The target is a DUF1360 domain-containing protein from Pseudonocardiaceae, possibly a single domain of it: MKLETAIRAAGAAARLTRLVALDSLLDVPRSKVEIWANTRKHGENYSAEQAENDPHPIAKLITCTWCSGFWVSAAVAASAHAFGDRRMWKVAADAFGLSFLASVLVNRTND

The starting binder is a nanobody (VHH): QVQLQESGGGLVQAGGSLRLSCAASGSGIFPLIMGWYRQAPGKQRELVAHSYSDGRTNYADSVKGRFTISRDNAKNTVYLQMNSLKPEDTAVYYCNALAYSGGGPYRSYWGQGTQVTVSS

Predicted structure:
């Protein structure tokens, strides 16, 4: 893997992991998956304590950056090996990487 | 930190009505479950009602048909409309929420409690 492709992939993976586990943009679909998963594990009327102390593995995966980050990074690395020389892959990776960097810069200047 | 603020409790005559409110505050909070528990003196805390973010609601059998839970997701606020109140509904009512504020597992939160007293 070329160094420039690896840098693009790293930025894209960081942004996508944040999207899956942290961003409020996906709060609604993330919550639907979480409710479905905990309903299957604990029943339809599960309590807040059951979901907090004994979450379904899928609910834990989509809210944990270390957990989801591994799988996101694996997918991005695979796509980089398969398509990393293509213009469209580079554009997509750069869009995600620039979004991540811009957010970091904005947050630092708001302090 | 996440805070839950209850309001609307008080003294009311049997057959009367009260409306409880619970507002969740905190940066980036997304409540999945908001609901109400109550604890009468000398008794264990019991569920009154839950409201799930997908629109599902759940009520204790003792309050079905009399209490209505609703939520305003824009304000992260849950309401409990209590109608046809009975003296046995007298208890401290606690707001409970399951929420996350980014990146971690869900956390549960409890309010301070608000006293509801129903006189005969």
């Amino acid at each position: 893997m070329k160094l420039e492709t690896a840098i693009r992939a790293a930025g894209a993976a960081a942004r996508l992991t944040r999207l899956v586990a942290l961003d409020s943009l996906l709060d609604v679909p993330r919550s639907k998956v979480e409710i479905w998963a905990n309903t299957r594990k604990h029943g339809e009327n599960y309590s807040a304590e059951q979901a907090e102390n004994d979450p379904h593995p899928i609910a834990k995966l989509i809210t944990c950056t270390w957990c989801s980050g591994f799988w996101v990074s694996a997918a991005v690395a695979a796509s980089a090996h398969a398509f990393g020389d293509r213009r469209m892959w580079k554009v997509a990776a750069d869009a995600f990487g620039l979004s991540f960097l811009a957010s970091v810069l904005v947050n630092r200047t708001n302090d | 930190q996440v805070q839950l603020q209850e309001s609307g409790g008080g003294l009311v005559q049997a057959g009367g009505s009260l409306r409880l409110s619970c507002a969740a505050s905190g940066s980036g909070i997304f409540p999945l479950i908001m609901g109400w528990y109550r604890q009468a003196p000398g008794k264990q805390r019991e569920l009154v009602a839950h409201s799930y973010s997908d629109g599902r609601t759940n009520y204790a059998d003792s309050v079905k048909g009399r209490f209505t839970i609703s939520r305003d997701n824009a304000k992260n606020t849950v309401y409990l409309q209590m109608n046809s109140l009975k003296p046995e509904d007298t208890a401290v009512y606690y707001c409970n929420a399951l929420a996350y504020s980014g990146g971690g597992p869900y956390r549960s939160y409890w309010g301070q409690g608000t006293q509801v007293t129903v006189s005969s």

The site is mostly helical. It includes a stretch of mixed charged and nonpolar target residues from Asp27 to Thr39, a loop from Glu44 to Ser47, and the helical Ala48, Ala51 and Glu52. Target Arg18, Leu22 and Thr63 to Thr65 complete it.

All structures are modeled, and every outcome is a prediction drawn from them rather than a measurement. Numbering runs sequentially along each chain, and residues below belong to the binder unless assigned to the target. Each round modifies the parent sequence, the best design so far. The starting nanobody has no reliable placement on the target.

## Round 1

L32R in CDR1, with P105S and S108Y in CDR3, scores below the parent sequence. The substitutions add a charge, remove a rigid proline and enlarge a small side chain. Neither design docks convincingly, so contacts cannot explain the decline.

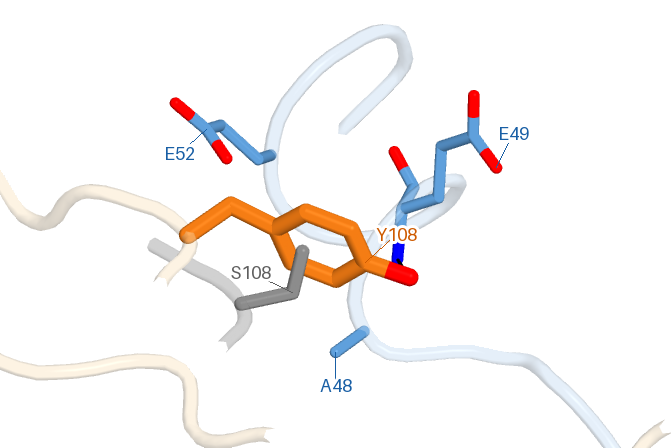
S108Y near target Ala48, Glu49 and Glu52, with the old side chain gray, the new one orange and target residues blue. Here and below, any dashes link polar atoms that lie close in one sampled model; the description keeps to bonds found in a majority of the models.

## Round 2

L32Y, Y52D and P105N together score below the parent sequence. CDR1 gains an aromatic ring, CDR2 trades one for an acid, and CDR3 loses its proline. The binding mode remains unresolved, as does the cause.

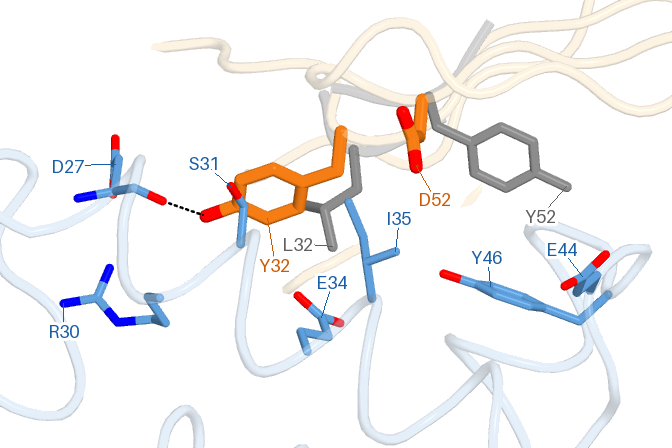
L32Y and Y52D, with target residues including Ser31, Glu34 and Tyr46.

## Round 3

With F30I, R56N and N96W, the design scores below the parent sequence. CDR1 loses a ring and CDR2 a positive charge, while the base of CDR3 gains bulk. There is still no dependable interface to interpret.

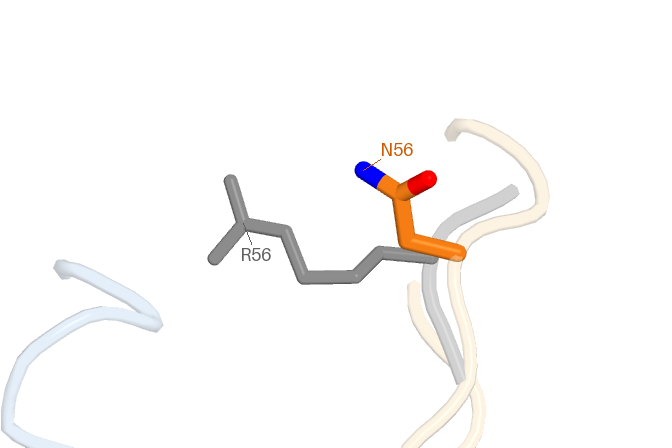
R56N, with the old binder laid onto the new pose and no target residue near enough to draw.

## Round 4

G104E scores above the parent sequence and is carried forward. The nanobody now takes a defined position, although the new CDR3 glutamate only grazes target Leu22. So slight a contact does not explain the gain; replacing a flexible glycine may restrict the loop to more useful shapes.

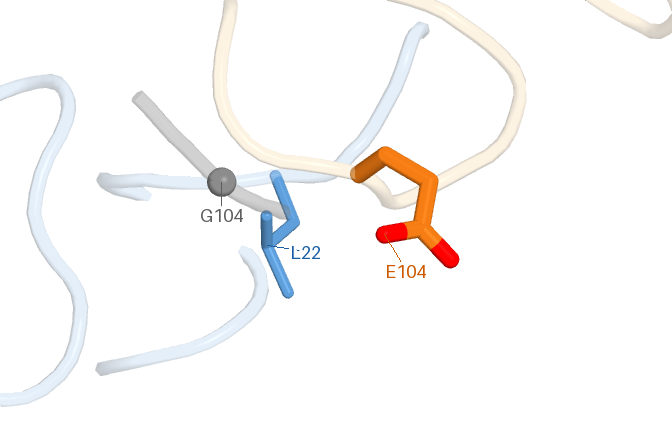
G104E beside target Leu22, with the old binder laid onto the new pose.

## Round 5

D54E, R56K and A97L score level with the parent sequence and are not kept. In CDR2, either acid at position 54 rests against target Ile35. Lys56 preserves the salt bridge to target Glu44 but lacks arginine's hydrogen bond to target Thr39. Position 97 stays at the fringe of target Ala48. Largely conserved contacts fit the unchanged result.

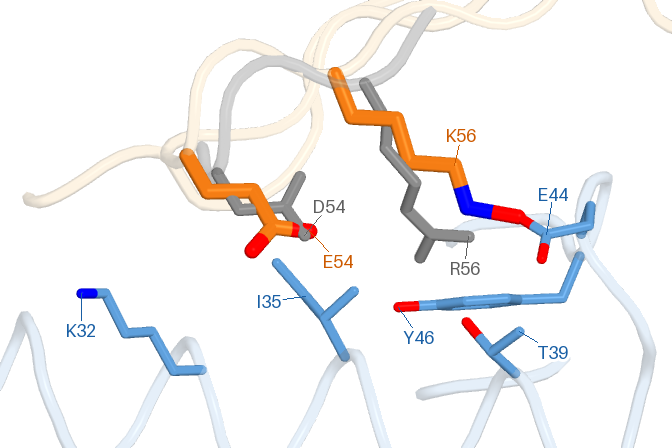
R56K and D54E, with target residues including Ile35, Thr39 and Glu44.

## Round 6

The combination of R56S, N96F and L98F scores far below the parent sequence. Arg56 has links to target Thr39 and Glu44 in the parent, and Leu98 lies against target Ala48, which Asn96 just reaches. The variant has no reliable placement. Loss of the salt bridge or crowding by two new rings could be responsible.

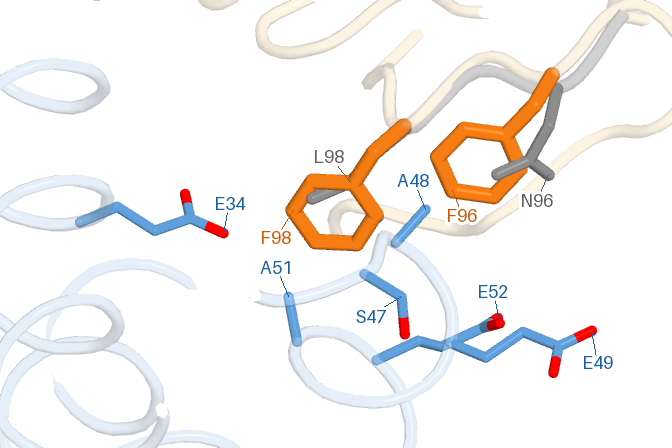
L98F and N96F near target Ala48, Ala51 and Glu52, with the variant laid onto the earlier pose.

## Round 7

D54Y alone scores below the parent sequence. Asp54 sits against target Ile35, but with tyrosine the docking becomes uncertain. Since glutamate is tolerated in round 5, this CDR2 position may suit an acid better than a bulky ring, despite its nonpolar neighbor.

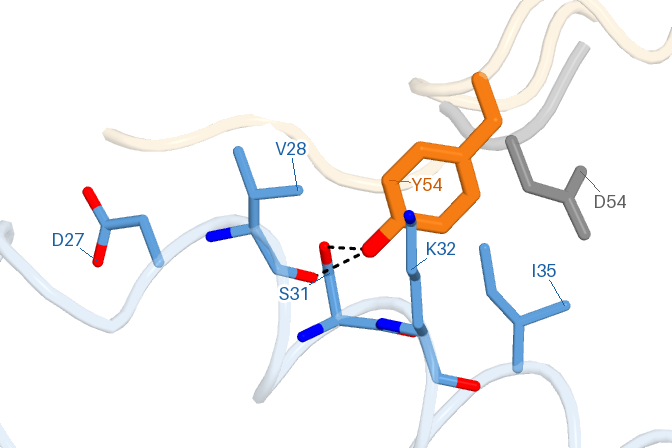
D54Y, with target residues including Ser31, Lys32 and Ile35.

## Round 8

L32F, I33V and L98V yield a design that scores below the parent sequence. In the parent, Leu32 meets target Ser31 and Glu34, Ile33 meets target Tyr46, and Leu98 meets target Ala48. All three stay hydrophobic, yet the defined pose is lost, suggesting that shape matters at one or more of them.

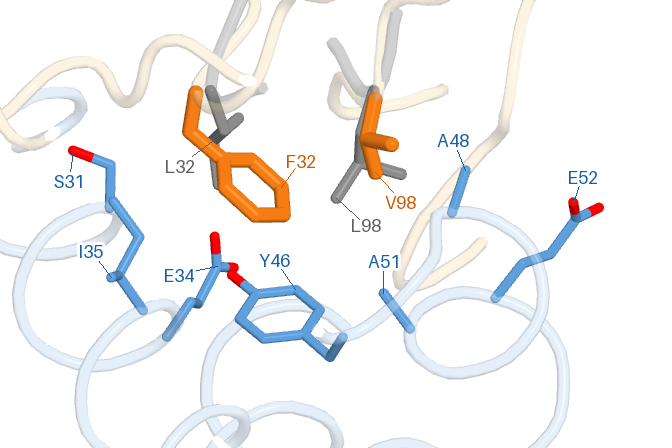
L32F and L98V, with target residues including Ser31, Glu34 and Ala48.

## Round 9

G103Q scores about the same as the parent sequence, which stays in place. Gly103 only brushes target Arg18 and Leu22, whereas glutamine reaches far enough to hydrogen-bond to that arginine. Nearby in CDR3, Tyr100 loses its packing against target Asp27, which may cancel the benefit.

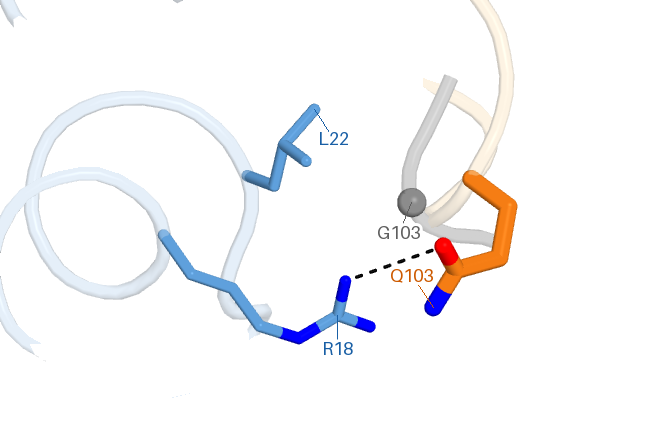
G103Q beside target Arg18 and Leu22.

## Round 10

Paired in CDR3, L98R and P105D score below the parent sequence. Charges replace a leucine touching target Ala48 and a proline skimming target Leu22 and Thr63, and the model no longer settles on a pose. Either lost nonpolar contact or a loosened loop could contribute.

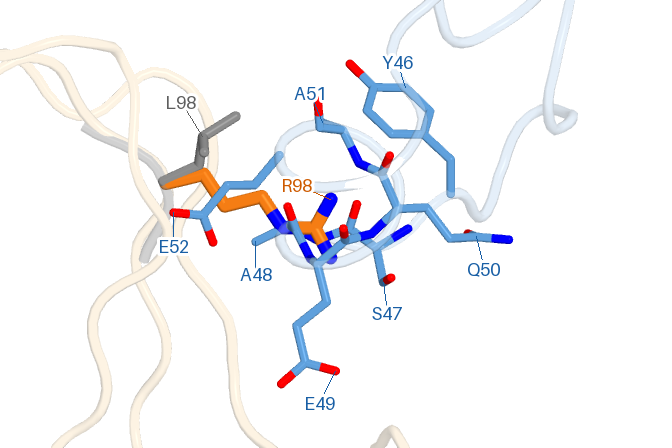
L98R near target Ala48, Ala51 and Glu52, with the variant laid onto the earlier pose.

## Round 11

F30Y and L32V score above the parent sequence, and both are carried forward. Tyr30 retains the ring's contacts with target Asp27, Val28 and Ser31 and adds a hydrogen bond to that serine. The smaller Val32 also touches target Ser31 but exchanges target Glu34 for Ile35, a more natural hydrophobic partner. Either CDR1 change could supply the gain.

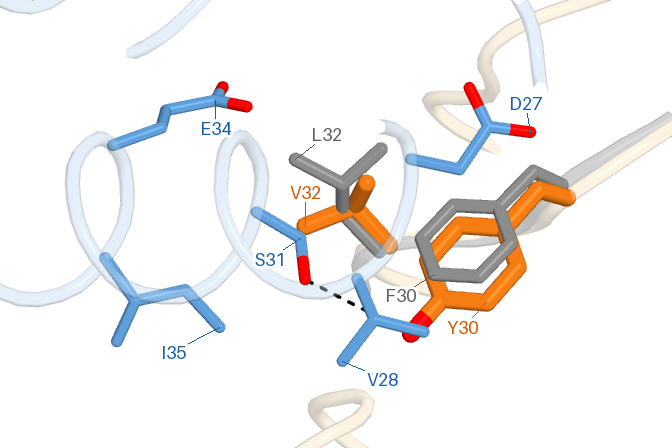
F30Y and L32V beside target Asp27, Val28, Ser31, Glu34 and Ile35.

## Round 12

The variant with Y52N, Y100N and Y106H scores below the parent sequence. Asn52 touches target Ile35 but gives up tyrosine's packing and backbone hydrogen bond with target Tyr46. Asn100 scarcely reaches target Asp27 and Arg30, where Tyr100 packs while hydrogen-bonding to target Ser31 and Glu34. His106 keeps the contacts with target Glu34 and Thr63, so the other two substitutions are the likelier causes.

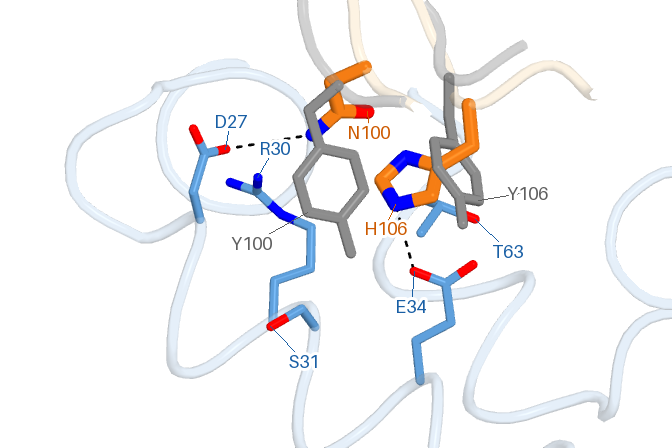
Y100N and Y106H beside target Asp27, Arg30, Ser31, Glu34 and Thr63.

## Round 13

Y30F with N58E scores below the parent sequence. Without its hydroxyl, residue 30 loses the bond to target Ser31, and its contact with target Val28 also goes. Position 58, formerly against target Asn45, now puts a negative charge near target Glu44. The missing bond and the repulsion are both plausible costs.

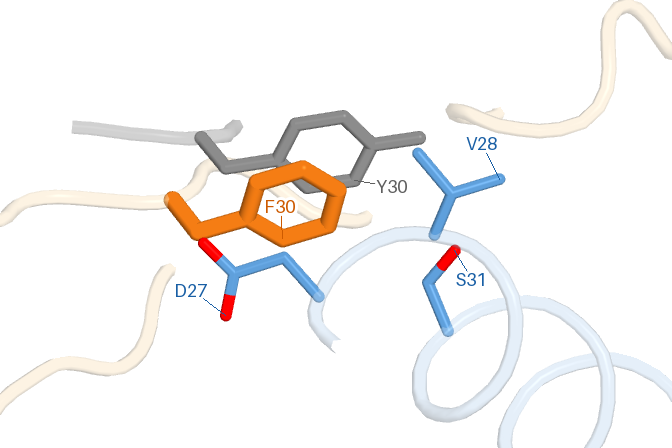
Y30F beside target Asp27, Val28 and Ser31.

## Round 14

Together, Y30F, Y52D and S108Y score far below the parent sequence. Each replaces a hydrogen-bonding residue, the respective partners being target Ser31, the Tyr46 backbone and Glu52. No trustworthy pose remains, perhaps because all three CDRs are disturbed at once.

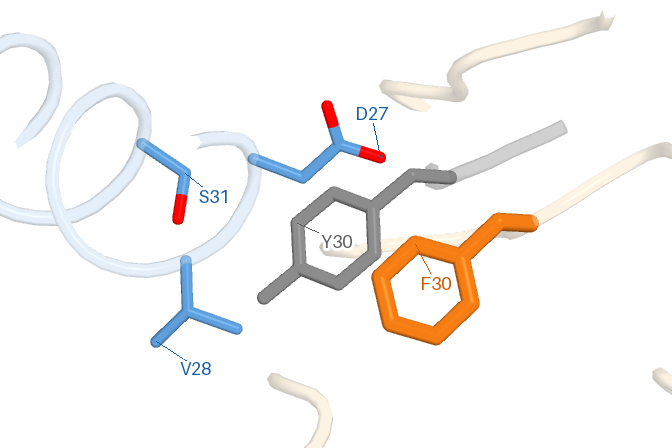
Y30F, shown with target Asp27, Val28 and Ser31.

## Round 15

Y100F, S101T and G103Q score far above the parent sequence, and all are carried forward. Phe100 still lies across target Asp27, Arg30 and Ser31, without tyrosine's hydrogen bonds to the target's Ser31 backbone and Glu34. Position 101 still has no stable contact, and position 103 only grazes target Leu22.

The new contacts arise at the unchanged Glu104, which now packs against target Cys64 and hydrogen-bonds to the side chain and backbone of target Thr65. This suggests that CDR3 settles differently. G103Q alone is neutral in an earlier parent, and no single substitution can be credited here.

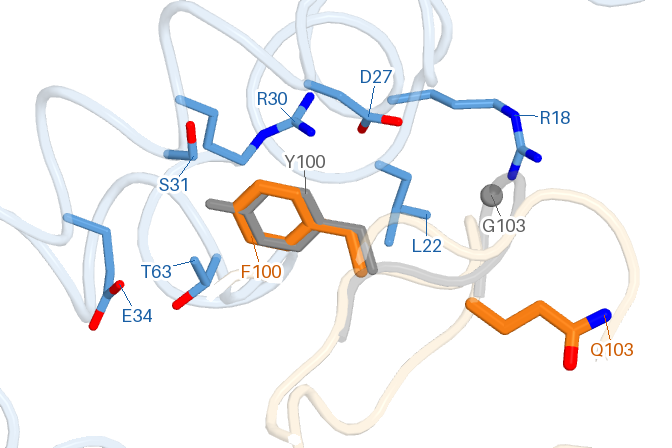
Y100F and G103Q, with target residues including Leu22, Asp27, Arg30 and Ser31.

## Round 16

With N58L, F100S and Q103R, the design scores far below the parent sequence. Leu58 touches target Asn45 but loses the hydrogen bond to it. Ser100 leaves the helical patch covered by phenylalanine for target Thr63, and Arg103 finds no steady partner. Tyr30, Val32 and Glu104 also lose packing, which suggests a disturbance across the interface.

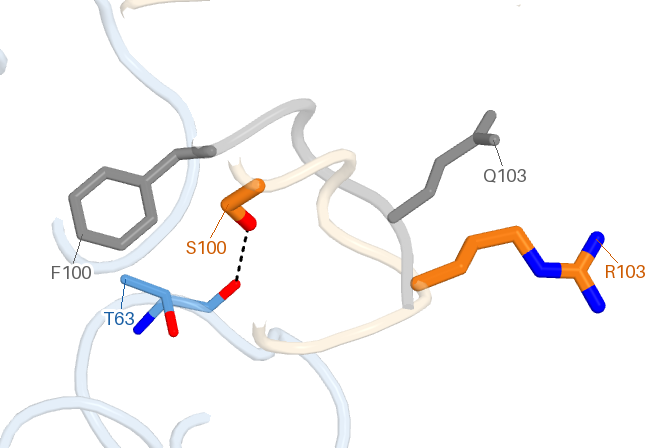
F100S and Q103R with target Thr63, the old binder laid onto the new pose.

## Round 17

L98F, F100K and Y106F score below the parent sequence. Phe98 extends beyond target Ala48 to Glu34, Ala51 and Glu52, while Phe106 exchanges target Glu34 for Arg30. Lys100 reaches target Leu22 and forms a salt bridge with target Asp27, but lies near the positive target Arg30. That repulsion, with lost contacts to target Val28, Ser31 and Cys64, may outweigh the additions.

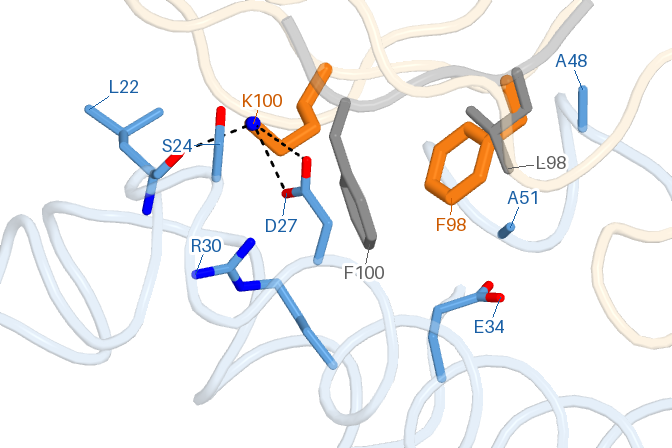
F100K and L98F, with target residues including Leu22, Asp27, Arg30 and Ala48.

## Round 18

I33L scores on a par with the parent sequence and is not adopted. This CDR1 position keeps target Ala48 and shifts from target Tyr46 to Ser47. His50 replaces Asn58 in hydrogen-bonding to target Asn45, Arg56 gains packing against target Glu44, and Glu104 loses target Cys64. The exchanges appear to balance.

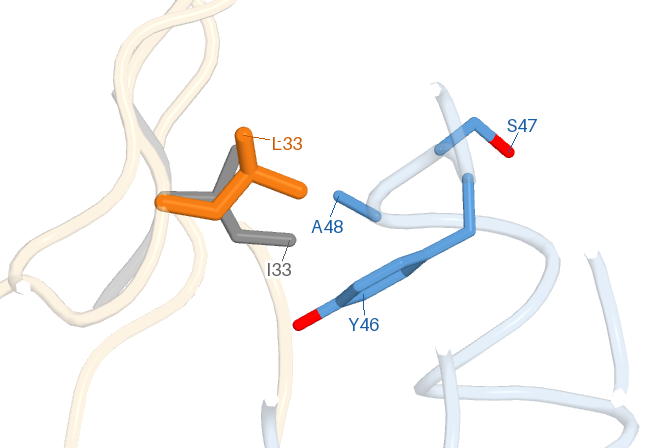
I33L beside target Tyr46, Ser47 and Ala48.

## What the target favors

The best design comes from round 15 and carries F30Y, L32V, Y100F, S101T, G103Q and G104E. It scores far above the start and has a confidently predicted interface.

Its sequence is: QVQLQESGGGLVQAGGSLRLSCAASGSGIYPVIMGWYRQAPGKQRELVAHSYSDGRTNYADSVKGRFTISRDNAKNTVYLQMNSLKPEDTAVYYCNALAFTGQEPYRSYWGQGTQVTVSS

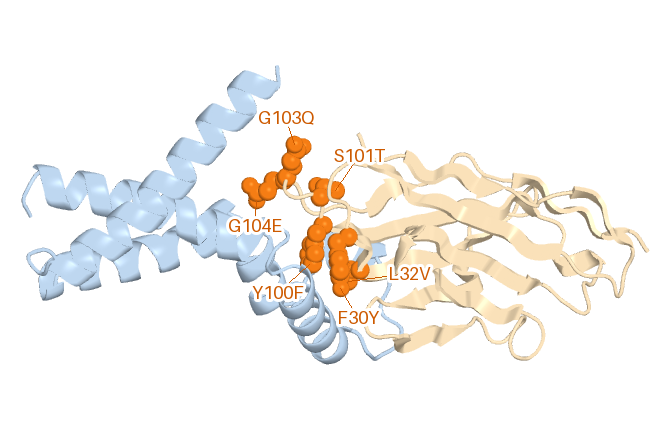
The final complex, with the target pale blue, the binder pale orange and side chains that differ from the start as orange spheres.

Along the target helix from Asp27 to Ile35, the predictions favor aromatic packing: a hydrogen-bonding tyrosine at binder position 30 and phenylalanine at 100, accompanied by a compact valine at 32 and an acid at 54. Ser53 adds a hydrogen bond to target Ser31. Around the target loop and Ala48, they favor Tyr52, a positive charge at 56, a neutral hydrogen-bonding side chain at 58, and aliphatic residues at 33 and 98. In CDR3, Glu104 bonds to target Thr65, Tyr106 spans target Glu34 and Thr63, and the small Ser108 bonds to target Glu52.

The predictions disfavor tyrosine at 54, small polar or positive residues at 100, loss of the ring at 52, and an acid at 58 near target Glu44. Of these preferences, only those for Glu104 and against Tyr54 rest on single substitutions; the others are inferred from combined changes and modeled contacts.